# Antibody replacements against a helical site on an Algoriphagus protein

A glutamate on a helix sits at the centre of this site, approached by both antibody chains and flanked by exposed hydrophobic side chains. It belongs to the target, a protein from Algoriphagus annotated as viral A-type inclusion protein.

Target sequence: MKRTILYLILASFTLLYACGPSGPSENEILRAEVIAVHDEVMPKMGQLKSLERKALEKAKELQSQEVVDSVAVEKYKALAYDLNHAHEAMFEWMHQYEQLDEGKSEEELEEYLDTQMILVSEVNVEMKTALTKADDLLK

Starting antibody Fv: VH: EVTLKESGPALVKPTQTLTLTCTFSGFSPSSILLGDGWIRQPPGKALEWLANIFKNDIKFYNPSLKNRLTISKDTSKNQVVLTMTNMDPVDTATYYCARFDLPAFDVWGQGTMVTVSS VL: DIQMTQSPSSLSASVGDRVTITCLASEDIREFLAWYQQKPGKAPKLLIYAASSLESGVPSRFSGSGSGTDYTLTISSLQPEDFATYYCQQGLGKSVTFGGGTKVEIK

Every structure and outcome here is a computational prediction, and no binding has been measured. HC and LC mark the antibody's heavy and light chains, each numbered sequentially. Residues without a chain label are the target's, including that glutamate, E122. The parent sequence means the best design so far.

## 1. HC I32L/F60W

HC I32 in CDR-H1 rests against E33 and M117, while HC F60 in CDR-H2 covers I118. The mutant is about as likely to bind, by the model, so the parent sequence stays.

HC L32 trades M117 for V37, HC W60 has no stable contact, and HC L33 gains N124. These gains and losses may cancel.

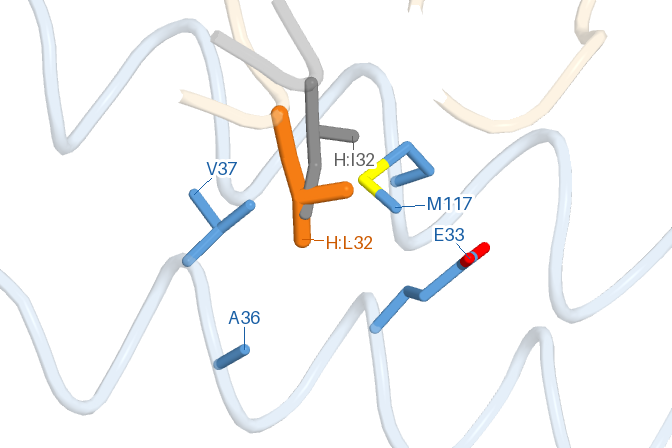
HC I32L, with the old side chain gray, the new one orange, and target E33, A36, V37 and M117 blue. Throughout, dashed lines are the polar contacts of just the one model drawn; the text counts only contacts that most of the models share.

## 2. HC N56L/L102T

HC N56 in CDR-H2 grazes L30, E33 and M117, and HC L102 in CDR-H3 lies across S121, E122 and V125. The modelled interface deteriorates sharply.

The antibody cannot be placed reliably, so there are no new contacts to read. Threonine may be too short and polar to cover V125, although either replacement could be responsible.

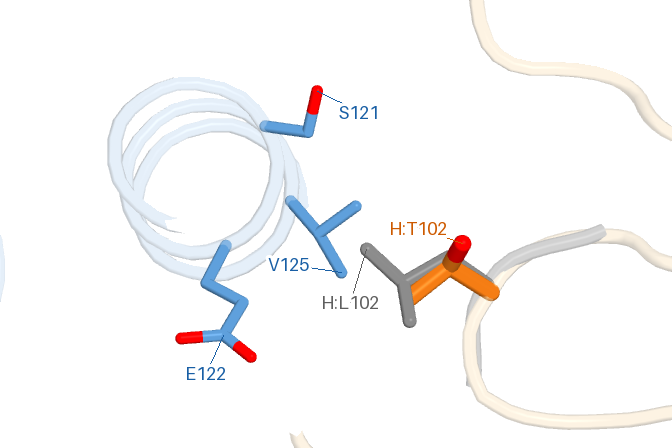
HC L102T beside target S121, E122 and V125.

## 3. HC L33W

HC L33 in CDR-H1 sits against S121. With tryptophan here, the antibody is far less likely to bind, by the model.

No dependable arrangement emerges. A small serine lets the loop come close to the helix, probably leaving too little room for an indole ring.

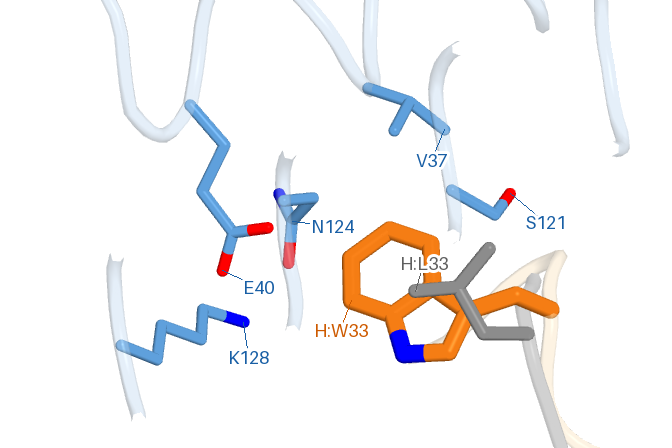
HC L33W among target V37, E40, S121, N124 and K128.

## 4. HC D57G/P103F and LC F32A

HC D57 in CDR-H2 and HC P103 in CDR-H3 have no lasting target contact, whereas LC F32 in CDR-L1 covers E122 and V125. The modelled interface deteriorates badly.

Placement becomes uncertain. Alanine removes an aromatic surface, but adding glycine and removing proline could also loosen the HC loops, so the cause remains open.

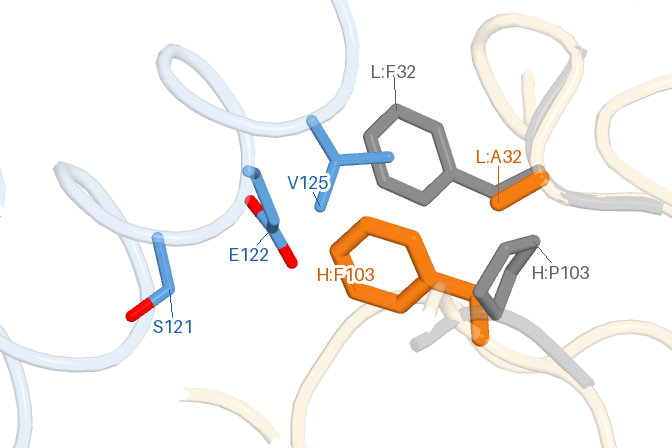
HC P103F and LC F32A, overlaid on the parent's pose, with target S121, E122 and V125.

## 5. HC N56Y/F60W and LC G93V

HC N56 brushes L30, E33 and M117, HC F60 meets I118, and the backbone of LC G93 in CDR-L3 hydrogen-bonds to E122. By the model, binding becomes much less likely.

The complex has no trustworthy geometry. Valine may distort the backbone that meets E122, or tyrosine may crowd the edge of the site. HC F60W is a weaker suspect, since mutant 1 tolerates it.

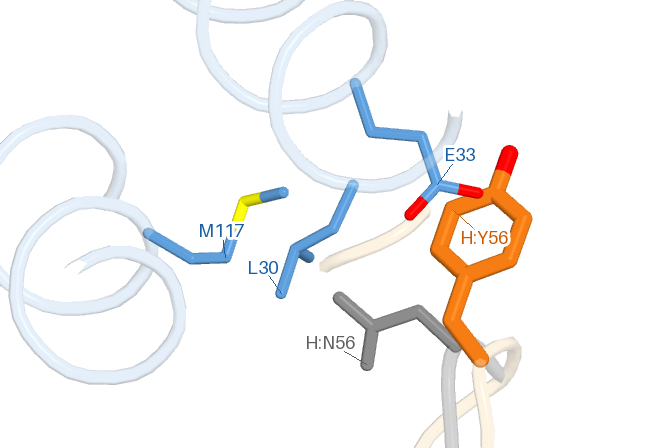
HC N56Y, superimposed on the parent's pose, near target L30, E33 and M117.

## 6. HC I58L/L102F

HC I58 in CDR-H2 contacts D114 and M117, and HC L102 spans S121, E122 and V125. The result is a large deterioration of the modelled interface.

The antibody finds no clear position. Both replacements remain hydrophobic, which suggests that shape matters at one or both positions.

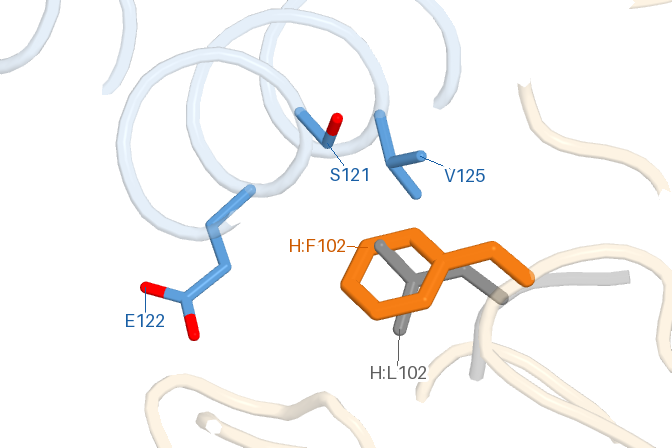
HC L102F facing target S121, E122 and V125.

## 7. HC I32P and LC L92V

HC I32 touches E33 and M117, and LC L92 in CDR-L3 leans on E122. The modelled interface improves, and this mutant becomes the parent sequence.

The antibody shifts, bringing HC P32 against V37, S121 and N124, while LC V92 only skims E122. LC R30 loses its salt bridge to E126, and LC F32 leaves V125. The new seating of CDR-H1 may outweigh those losses, but neither replacement is tested alone here.

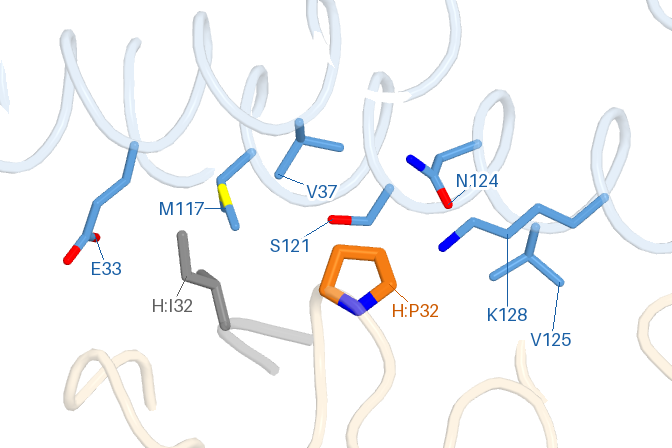
HC I32P with target residues including E33, V37, M117, S121 and N124.

## 8. LC S52I

LC S52 in CDR-L2 just reaches K133. The mutant is far less likely to bind, by the model.

This one replacement leaves the docking unresolved. A branched hydrocarbon probably suits the space beside a charged lysine less well than a small hydroxyl does. Light contact evidently need not mean spare room.

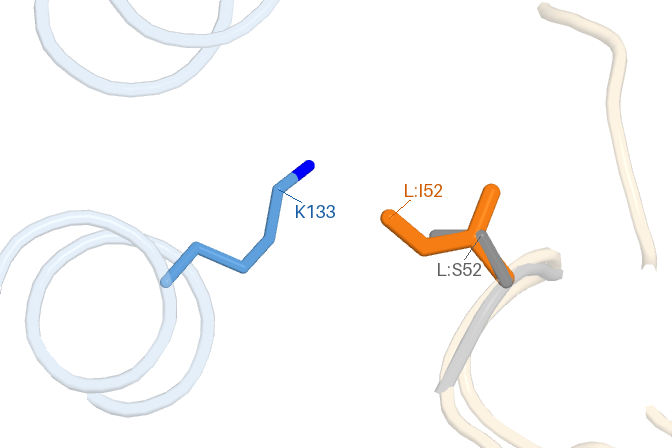
LC S52I next to target K133.

## 9. HC P32I and LC E31I/G91S

HC P32 meets V37, S121 and N124. LC E31 in CDR-L1 lies near the similarly charged D82, and LC G91 in CDR-L3 has no consistent partner. Together the replacements improve the modelled interface, and all three enter the parent sequence.

HC I32 keeps V37 and N124, LC I31 settles against V125, E126 and T129, and LC S91 grazes E122. Exchanging charge repulsion for hydrophobic contact at LC 31 is a plausible explanation, though the other replacements may contribute.

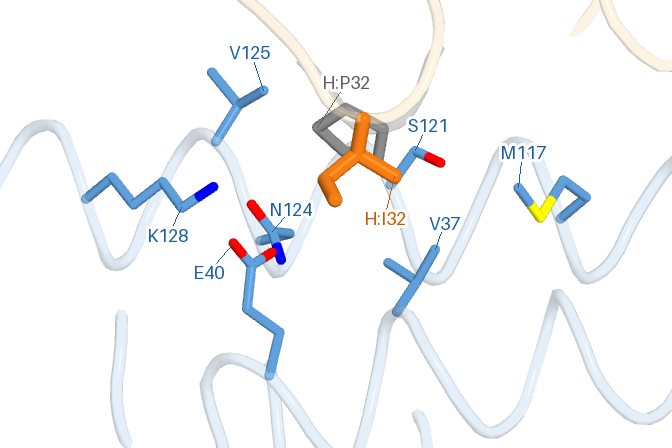
HC P32I with target residues including V37, M117, S121 and N124.

## 10. LC S53H

LC S53 in CDR-L2 makes glancing contact with T129. The modelled interface holds roughly level, and the replacement is not kept.

Histidine rests more fully on T129, but extra contact at this rim seems to add little.

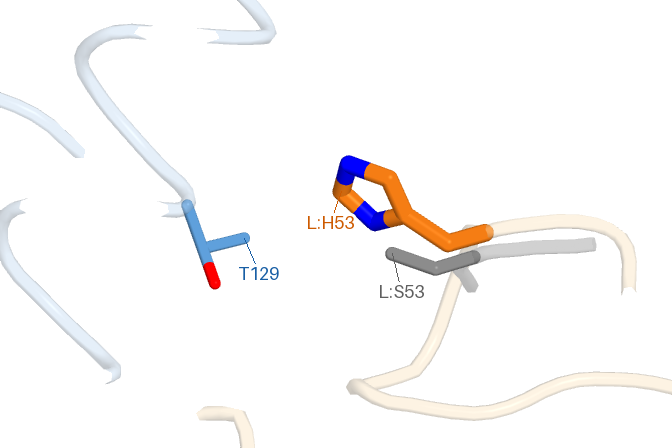
LC S53H beside target T129.

## 11. HC F60H and LC F32K

HC F60 covers I118, and in the current parent sequence LC F32 meets both E122 and V125. Binding is much less likely, by the model.

No reliable complex is predicted. Both phenylalanines give way to more polar residues, which probably cover the hydrophobic patches poorly. Any attraction between lysine and the nearby glutamates appears insufficient to compensate.

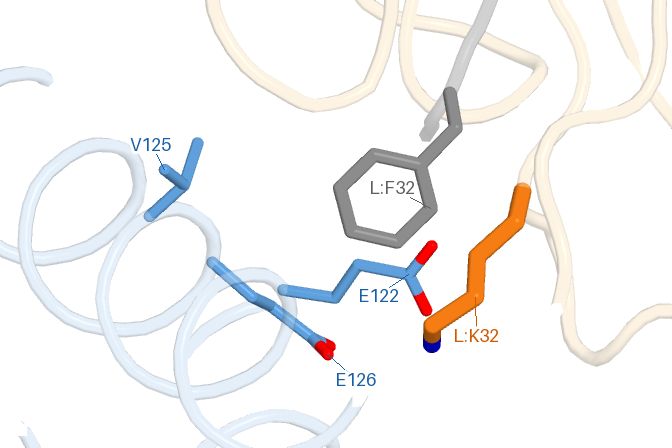
LC F32K near target E122, V125 and E126.

## 12. LC R30K

LC R30 in CDR-L1 lies against H85 and forms a salt bridge with E122. The modelled likelihood of binding hardly moves, so the parent sequence stands.

Lysine keeps H85 but loses the bridge, and HC F54 in CDR-H2 loses contact with I118. Neither interaction appears decisive here.

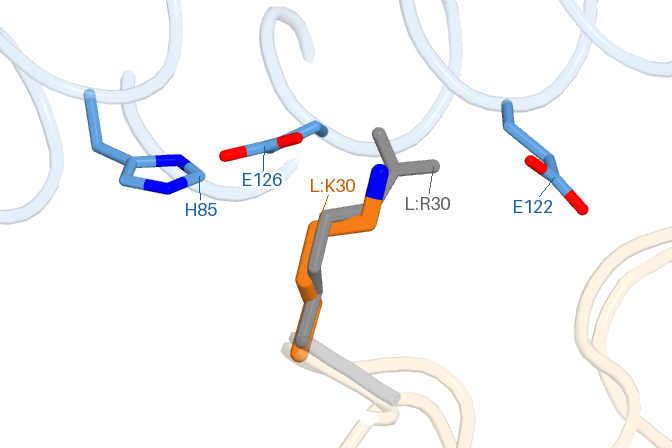
LC R30K with target H85, E122 and E126.

## 13. LC R30Q

The same arginine, touching H85 and paired with E122, now becomes neutral glutamine. The modelled interface fares about the same, and arginine stays.

Glutamine also retains H85 without a salt bridge. Taken with lysine, this suggests that a long polar side chain suffices, charged or not.

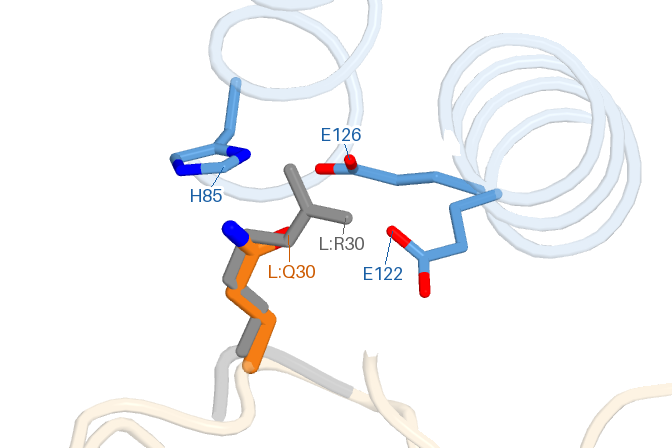
LC R30Q with target H85, E122 and E126.

## 14. HC I32Y and LC F32Y

HC I32 contacts V37 and N124, while LC F32 lies over E122 and V125. With two tyrosines, the modelled interface deteriorates severely.

Their contacts cannot be assigned with confidence. A ring may be too large at HC 32, where isoleucine, leucine and proline are accommodated, or the added hydroxyl at LC 32 may fit poorly.

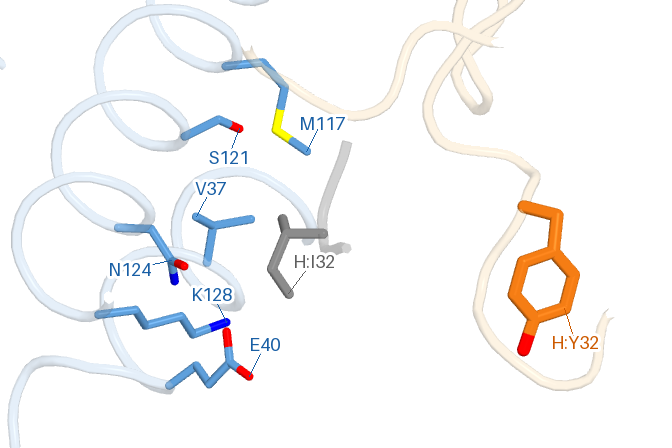
HC I32Y, overlaid on the parent's pose, with target residues including V37, E40, S121 and N124.

## 15. LC V92L

LC V92 makes only faint contact with E122. Restoring leucine makes the antibody more likely to bind, by the model, and the replacement is kept.

Leucine likewise only brushes E122, and LC R30 loses its salt bridge to that residue. The contacts do not explain the gain.

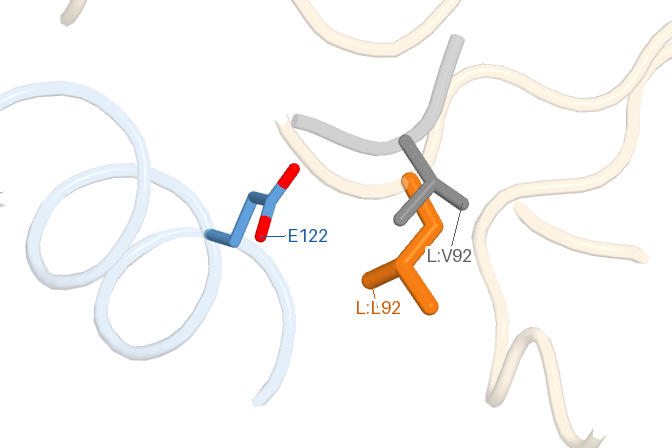
LC V92L beside target E122.

## What this target wants from a binder

The best design overall is mutant 15: VH: EVTLKESGPALVKPTQTLTLTCTFSGFSPSSILLGDGWIRQPPGKALEWLANIFKNDIKFYNPSLKNRLTISKDTSKNQVVLTMTNMDPVDTATYYCARFDLPAFDVWGQGTMVTVSS VL: DIQMTQSPSSLSASVGDRVTITCLASEDIRIFLAWYQQKPGKAPKLLIYAASSLESGVPSRFSGSGSGTDYTLTISSLQPEDFATYYCQQSLGKSVTFGGGTKVEIK

It differs from the start only by LC E31I/G91S, yet is far more likely to bind, by the model, and its interface is confidently predicted. These two replacements are never separated, so the credit belongs to the pair.

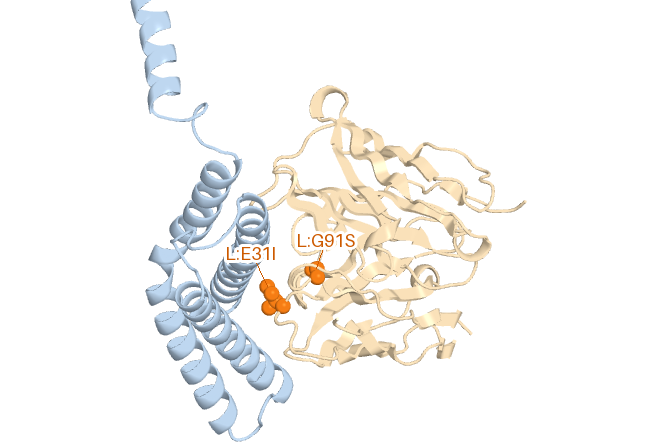
The final complex, with the target pale blue, the antibody pale orange, and LC E31I/G91S as orange spheres.

The predictions favor medium-sized aliphatic side chains along the helical face. HC I32 meets V37, S121 and N124, HC L33 meets I118 and S121, and HC I58 meets D114 and M117. HC L102 and LC I31 converge on V125. Phenylalanines complete the cover, with HC F54 and HC F60 on I118 and LC F32 on E122, and leucine is preferred to valine at LC 92.

The favored design also makes hydrogen bonds from the LC G93 backbone to E122, from LC S52 to K133, and from LC K94 to T115. LC R30 rests on H85 and pairs with E126, although its charge looks dispensable in the background tested.

The predictions argue most directly against tryptophan at HC 33 and isoleucine at LC 52. More tentatively, because the evidence comes from combined replacements, they disfavor an acid at LC 31, an aromatic ring at HC 32, and giving up HC L102, LC F32 or LC G93.